Researcher: The target is Homer protein homolog 1, a member of a family of synaptic scaffold proteins: MTKDCAKMGEQPIFTTKAHVFHIDPKTKRSWVPASSQAVNVSFFFDSTRNLYRIISVEGSKAVINSTITPNMTFTKTSQKFGQWSDIRANTVYGLGFASEPELNKLFDLSFKRDFKQK
The starting design is an antibody Fv, given as heavy-chain then light-chain: VH: QVQLVQSGAEVKKPGASVKVSCKASGYTDDDDSISWVRQAPGQGIEWMGWIIFNLNALNYAQKVQGRVTMTTDRSTSTAYMDLRSLRSDDTAVYYCARMADDDFLFGSSSYNIDVWGQGTTVTVSS VL: DVVMTQSPLSLPVTLGQPASISCRSSQSLLTNDNDNNLNWFQQRPGQSPRRLIYKVSNRDSGVPDRFSGSGSGTDFTLKISRVEAEDVGFYYCMQSLNLKYTFGGGTKVEIK

Structure prediction before any mutation:
Amino acid sequence: MTKDCAKMGEQPIFTTKAHVFHIDPKTKRSWVPASSQAVNVSFFFDSTRNLYRIISVEGSKAVINSTITPNMTFTKTSQKFGQWSDIRANTVYGLGFASEPELNKLFDLSFKRDFKQK
Amino acid sequence: QVQLVQSGAEVKKPGASVKVSCKASGYTDDDDSISWVRQAPGQGIEWMGWIIFNLNALNYAQKVQGRVTMTTDRSTSTAYMDLRSLRSDDTAVYYCARMADDDFLFGSSSYNIDVWGQGTTVTVSS
Amino acid sequence: DVVMTQSPLSLPVTLGQPASISCRSSQSLLTNDNDNNLNWFQQRPGQSPRRLIYKVSNRDSGVPDRFSGSGSGTDFTLKISRVEAEDVGFYYCMQSLNLKYTFGGGTKVEIK
């Protein structure tokens, strides 16, 4: 239900392509693919809830549904890979990009944003 | 030029473990993957899994999941494959490879040619 | 999981004659970008495998133009237009959909 209602009528602020990973809940040290290929990853303002979100869907499955808060940090662990923790989702999301500029663009337009802007 | 050099042959008993190393020399991209495959005597090629060299992002083949651990050591540019609870049907030549798959992961490095290790023979016998 | 089936299993060929190897997948290999993630590998006797063809029909650097690939969806073909002595060995198709690799059973090419 939440995945289907996440972005009714809103356009994303920014969309990119990336491979989505979740941290392995058993080991907490290794990344396991969450998407089967590069998928759209979109940054939204949810006007209904007055929140920023990163959302990615593959078929009918939400591979990312993350409310982005000011206390979250996007960490670049390589030139093409970055991550953030989502306590509400009880996971760490990882994104693998085809290029460093694409990674930097997501970071600049989402996690560097003043979330109180509005 | 990238080269992959693997550790030497191993003879093991059933129930033991084996850890095969794969050292990369020459230029490597931090986001390159290393795949592990094996080839039993007179058989075809079976994929076991991949690991992204410097990220510890990985995916195991279902047939070996639970028995395999793939790791890297960034300080030595070496990937490892540890296979536990060995059985006689684990007897094979084990290869590491950097696959040149432009659409598979992250858009791959600046090289579009696969690179393979020389193979490591693992024999499991009583 | 995707199953890859090759035929024939053994292919004796006269030098200079064409060879054709078939590969069938249990599900379509088309991606969202309308590419097919189908590759062909060669393994010469006593050697490690090497990739010849990626995305159905694209030859890797240094692969002779006598090698060509075709097909779409679930049915794929590797052709050698004129078999040379150095072409002896095993040939494998391989799919890479869903961040997994699956090899076909292989085809042994030998000179008769």
What does the binder face on this target?

Modeller: A mostly greasy strand surface with a polar rim. Target H19, F21, W31, P33 and F81 offer rings and flat faces; S30, S36, Q37 and S78 offer hydrogen bonds; K17 and K80 add positive charge. Every effect I report rests on an interface score from a structure prediction model, so structures and outcomes alike are computed, not measured. Residues are numbered sequentially along each chain.

In the starting model, heavy-chain CDR-H2 does much of the work: W50 and N59 sit against P33, L55 against F81, and N56 and L58 bond to the W31 backbone through their own backbones. Heavy-chain F106 in CDR-H3 covers F21 and F81, while light-chain N98 and L99 in CDR-L3 meet S36.

Researcher: The first trial pairs heavy-chain G107S, in CDR-H3, with light-chain N98K, in CDR-L3. What happens?

Modeller: The double mutant is superior by the score, so both mutations enter the current lead. Light-chain N98 hydrogen-bonds to S36; K98 keeps that bond and adds one to Q37, lying along both residues. Heavy-chain G107 only grazes A98, whereas S107 forms a hydrogen bond to K80 through its backbone. A longer, polar side chain probably suits the S36 and Q37 rim, but the trial cannot divide the credit.

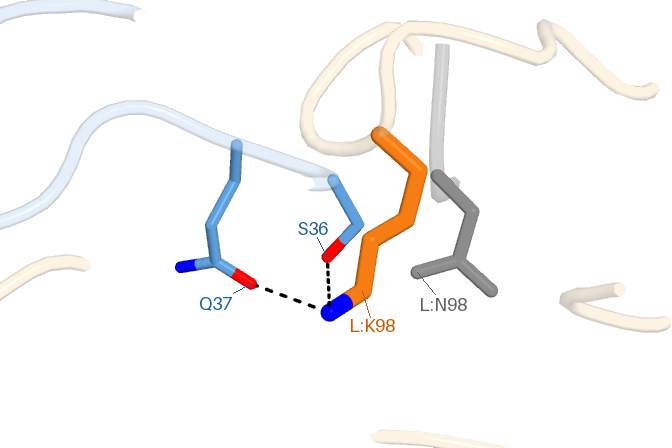
Light-chain N98K near target S36 and Q37, with the old side chain in gray, the new one in orange and the target residues in blue. In every panel, a dashed line is a polar contact in that particular model; the text follows the consensus of the predictions, so the two can differ.

Researcher: Next, two CDR-H2 mutations on the current lead: heavy-chain L55F and L58G. L55 now touches W31 and F81, and L58 holds the W31 backbone. Does the loop take them?

Modeller: Predicted binding is far weaker, and the current lead stays. The model no longer places the loop reliably, so its new contacts cannot be read. One plausible reason is that glycine makes the backbone more flexible just where L58 needs it in place; the larger ring at 55 may also contribute.

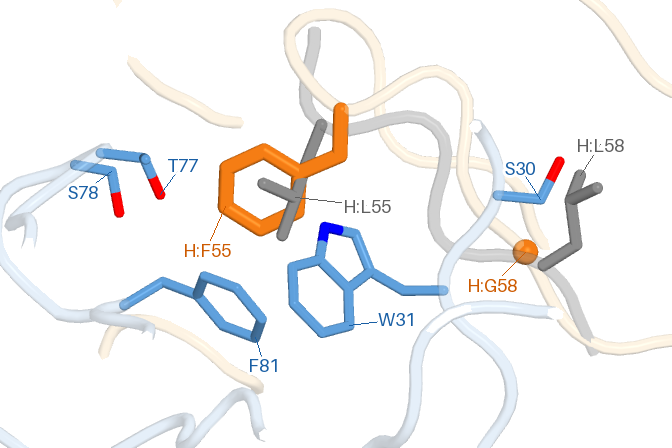
Heavy-chain L55F and L58G laid onto the earlier design's pose, near target S30, W31, T77, S78 and F81.

Researcher: What about a gentler change at 55, heavy-chain L55I, together with N59Q at the P33 contact?

Modeller: Predicted affinity is about the same, so neither mutation is carried forward. I55 still covers F81 but leaves W31, and Q59 hardly reaches P33. Elsewhere, heavy-chain D31 gains a salt bridge with K80, while the S107 backbone bond to K80 and the light-chain K98 bond to S36 disappear. Gains and losses seem to offset each other, as might be expected when each new side chain resembles the old in polarity.

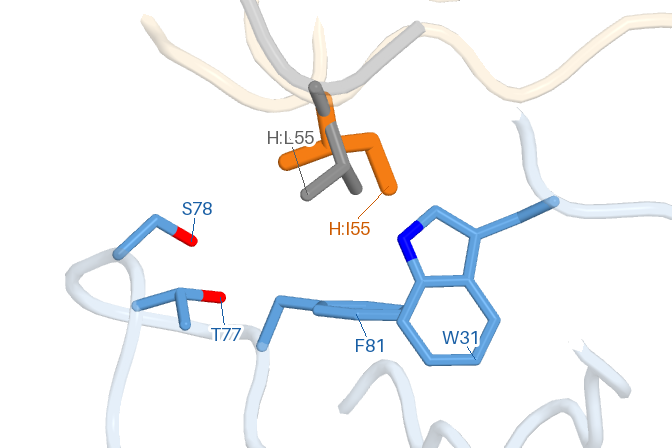
Heavy-chain L55I near target W31, T77, S78 and F81.

Researcher: Now heavy-chain A57L in CDR-H2, where alanine sits lightly by F21 and W31, and L105I in CDR-H3, where leucine covers H19 and G96. Is extra bulk at 57 useful?

Modeller: The modelled interaction gets much weaker, and the current lead is unchanged. Neither new residue has a dependable placement. Leucine may simply be too large for the space alanine occupies, though L105I changes shape at a real contact too, and the two are not separated.

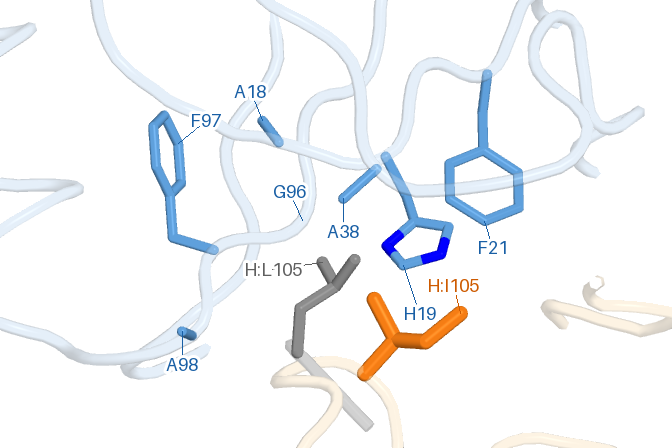
Heavy-chain L105I near target A18, H19, F21, A38, G96, F97 and A98.

Researcher: Then heavy-chain N56W and S107R. N56 bonds to the R29 backbone and to S30, and S107 to K80. Can a big ring and a positive charge replace those contacts?

Modeller: The pair is inferior by the score, and the current lead stands. W56 lies on R29 and keeps the backbone pairing with W31, but the side-chain hydrogen bonds to R29 and S30 are gone. R107 only skims K80 and A98, and light-chain K98 loses its hold on S36. Setting arginine beside a lysine probably adds charge repulsion, though the lost N56 bonds may matter as much.

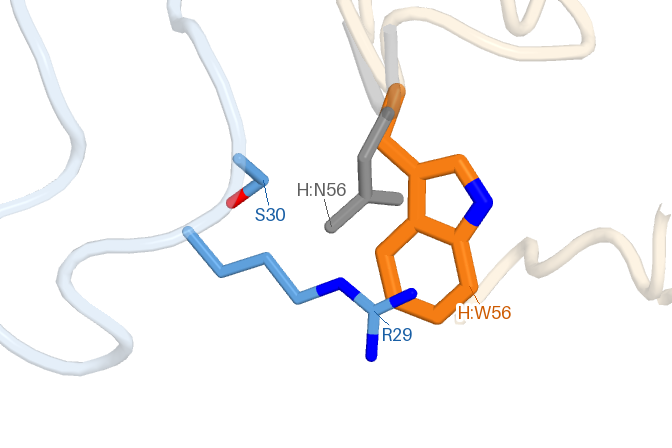
Heavy-chain N56W near target R29 and S30.

Researcher: The next trial takes heavy-chain W50M, at the residue now resting on F21, with light-chain K98L. Does a greasy side chain do at both places?

Modeller: Predicted binding is much weaker, so W50 and K98 remain. Neither new side chain is placed with confidence. Leucine cannot make the hydrogen bonds that K98 gives S36 and Q37, which may explain part of the drop; the loss of an aromatic ring opposite F21 may be another part.

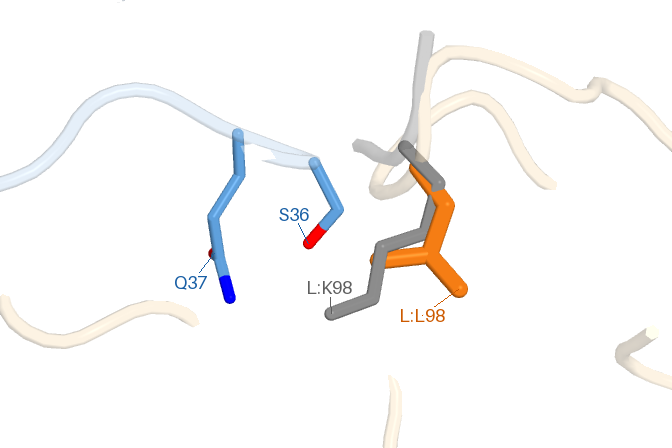
Light-chain K98L near target S36 and Q37.

Researcher: And heavy-chain W50T with light-chain K98N, which restores the starting residue at 98?

Modeller: Predicted affinity decreases greatly, and the current lead holds. Again the new contacts are not reliable enough to interpret. Since the starting design carries N98 and the first trial brings only a plain gain, asparagine alone seems unlikely to account for so large a fall. Small, polar threonine in place of a broad ring at 50 is the likelier burden, though still an inference.

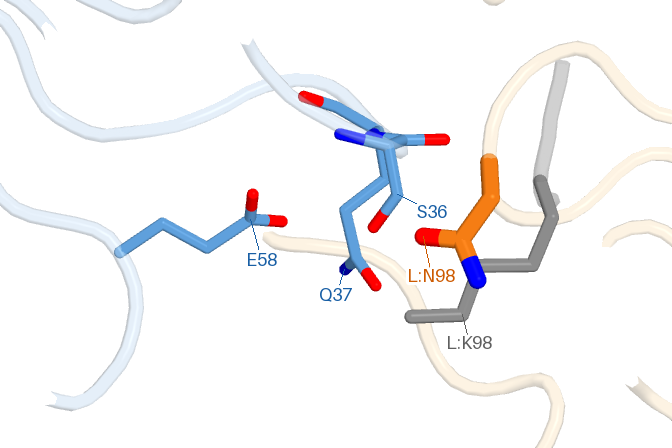
Light-chain K98N laid onto the earlier design's pose, near target S36, Q37 and E58.

Researcher: What of two residues that do not steadily touch the target: heavy-chain D102S in CDR-H3 and light-chain S96T in CDR-L3?

Modeller: The modelled interaction gets stronger, and both mutations join the current lead. Neither position gains a steady contact; the one recorded change is heavy-chain F106 settling against K80. D102 is the middle of three consecutive aspartates, so removing one negative charge may ease repulsion within the loop. The contacts do not confirm that, nor show what S96T adds.

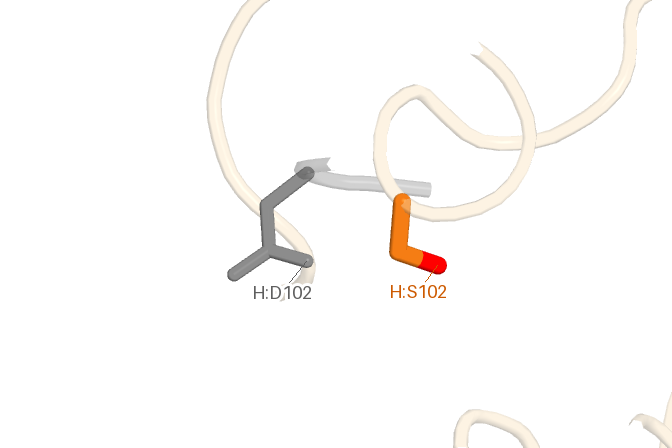
Heavy-chain D102S, with the old binder laid onto the new pose and no target residue close enough to be drawn.

Researcher: Another pair away from the main contacts: heavy-chain I113R, late in CDR-H3, and light-chain N32S in CDR-L1. N32 bonds to Q37 in the starting model but now only brushes K17.

Modeller: Predicted binding is stronger, and both mutations are carried forward. R113 has no steady target contact, and S32 brushes K17 much as N32 does. Light-chain L99 gains packing against S36, while heavy-chain F106 lets go of F81. These small shifts do not explain the improvement, and it cannot be assigned to either mutation.

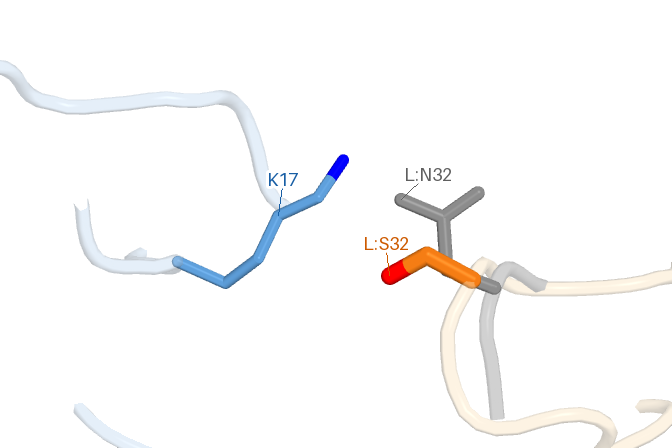
Light-chain N32S near target K17.

Researcher: Try heavy-chain N59M, facing P33, with light-chain K98L, this time leaving W50 alone.

Modeller: The variant is far inferior by the score, and the current lead is kept. M59 still covers P33, so that contact survives. L98, however, loses both hydrogen bonds and barely meets S36; the light-chain L99 backbone pairing with S36 also goes, as does W50 packing on F21. A nonpolar side chain appears a poor match for the serine and glutamine here, although N59M is not cleared of blame.

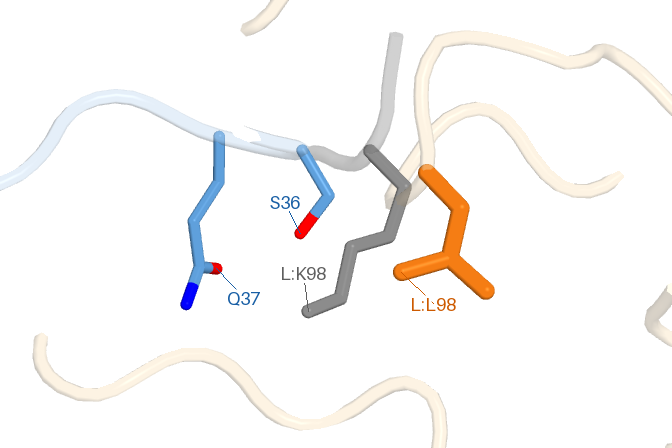
Light-chain K98L near target S36 and Q37.

Researcher: Heavy-chain F104W and S108G come next, both in CDR-H3. F104 lies on H19 and F21; S108 has no steady contact. Does a larger ring help?

Modeller: Predicted affinity is essentially unchanged, so the current lead keeps F104 and S108. W104 makes no steady target contact, and G108 makes none either. Losing the H19 and F21 packing without a penalty is surprising, and the contacts offer no explanation.

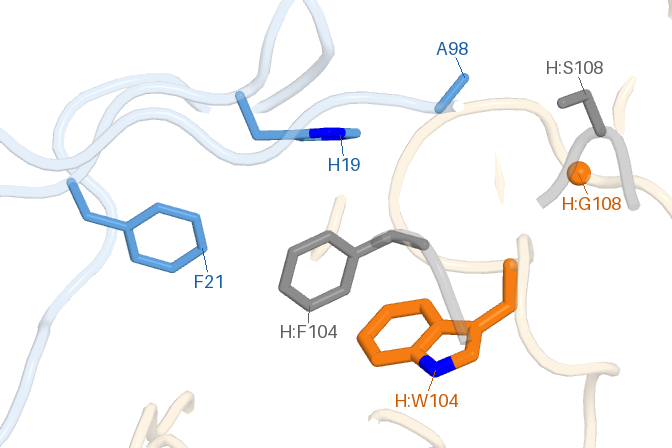
Heavy-chain F104W and S108G near target H19, F21 and A98.

Researcher: Two leucines are now swapped for aromatics: heavy-chain L55Y and light-chain L99W. L55 covers W31 and F81; L99 touches H19, P33 and S36. Is more ring surface better?

Modeller: Predicted binding is far weaker, and both leucines stay. Y55 keeps F81 but loses W31. W99 reaches F21 and Q37 as well as H19 and P33, yet gives up S36, including the backbone pairing. Heavy-chain D31 also loses S78, and W50 loses F21. The added bulk probably shifts neighbouring contacts, so new touches do not make up for the old arrangement.

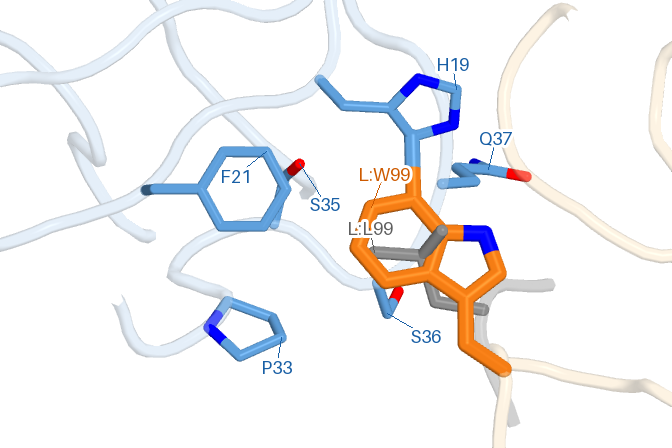
Light-chain L99W near target H19, F21, P33, S35, S36 and Q37.

Researcher: What about heavy-chain I52V, a CDR-H2 residue without steady target contact, and light-chain K98M?

Modeller: The modelled interaction gets much weaker, and the current lead is unchanged. Neither new residue is placed dependably. Methionine is long like lysine but lacks its charge and hydrogen-bonding ability, which may be why it does not serve beside S36 and Q37. Any share due to I52V is unknown.

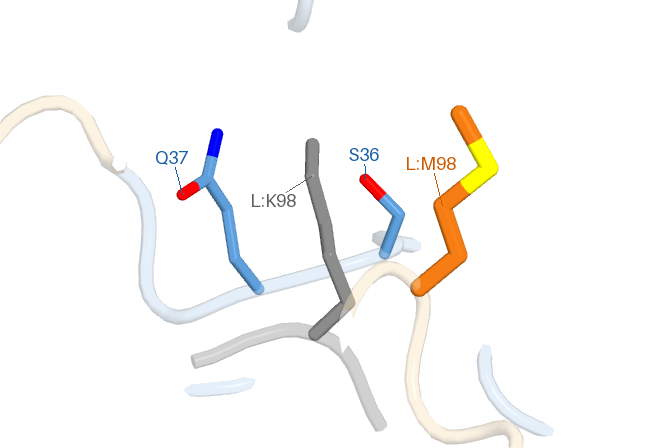
Light-chain K98M near target S36 and Q37.

Researcher: Finally, heavy-chain N56I and A57G, neighbours in CDR-H2. N56 bonds to R29 and S30 and pairs with the W31 backbone; A57 lies lightly by F21 and W31.

Modeller: Predicted affinity decreases greatly, and neither mutation is kept. I56 packs on W31 and F81 but loses every N56 hydrogen bond, while G57 has no steady contact. L58 also loses its W31 backbone pairing, and N59 leaves P33. A new salt bridge from light-chain D33 to K17 does not rescue the score. Isoleucine cannot replace the polar side chain's bonds, though glycine may also loosen the loop.

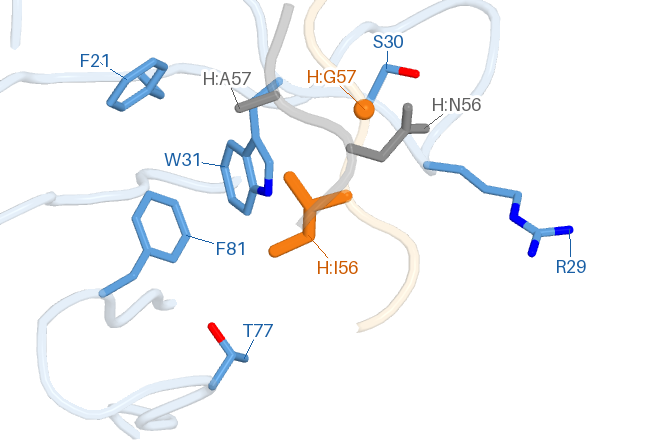
Heavy-chain N56I and A57G near target F21, R29, S30, W31, T77 and F81.

Researcher: So which design is best overall?

Modeller: The one from the I113R and N32S trial. It combines heavy-chain D102S, G107S and I113R with light-chain N32S, S96T and N98K. By the score it is far superior to the start, with moderate confidence in its modelled interface. Whether it really binds is unknown.
The best design, heavy-chain then light-chain: VH: QVQLVQSGAEVKKPGASVKVSCKASGYTDDDDSISWVRQAPGQGIEWMGWIIFNLNALNYAQKVQGRVTMTTDRSTSTAYMDLRSLRSDDTAVYYCARMADSDFLFSSSSYNRDVWGQGTTVTVSS VL: DVVMTQSPLSLPVTLGQPASISCRSSQSLLTSDNDNNLNWFQQRPGQSPRRLIYKVSNRDSGVPDRFSGSGSGTDFTLKISRVEAEDVGFYYCMQTLKLKYTFGGGTKVEIK

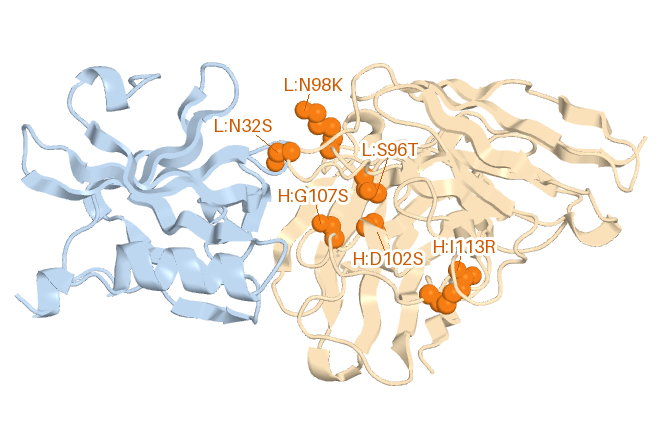
The whole final complex, with the target in pale blue, the binder in pale orange and the side chains that differ from the start as orange spheres.

Researcher: What does this target want from a binder?

Modeller: The predictions favor a well-ordered heavy-chain CDR-H2 against the strands. They favor tryptophan at 50, facing F21; methionine and threonine both appear in large losses, though always beside a change at light-chain 98. At 55 they favor a branched aliphatic: isoleucine is tolerated, while phenylalanine and tyrosine occur in failed pairs. Polar asparagine suits 56, where tryptophan and isoleucine both lose side-chain bonds. Small alanine looks best at 57, and L58 is worth keeping for its backbone pairing with W31. At 59, glutamine is tolerated; methionine is unresolved.

On the light-chain, lysine at 98 fits polar S36 and Q37. Leucine, methionine and asparagine all accompany large losses, but never alone. Leucine at 99 is favored over bulky tryptophan.

In CDR-H3, serine at 107 is preferred to arginine near K80, while 104 accepts tryptophan without a clear change. The gains involving heavy-chain 102 and 113 and light-chain 32 and 96 show that residues with little or no target contact can matter, for reasons the contacts leave open. What to avoid is greasy substitution at the polar rim, oversized side chains in close-fitting spots, and glycine in CDR-H2.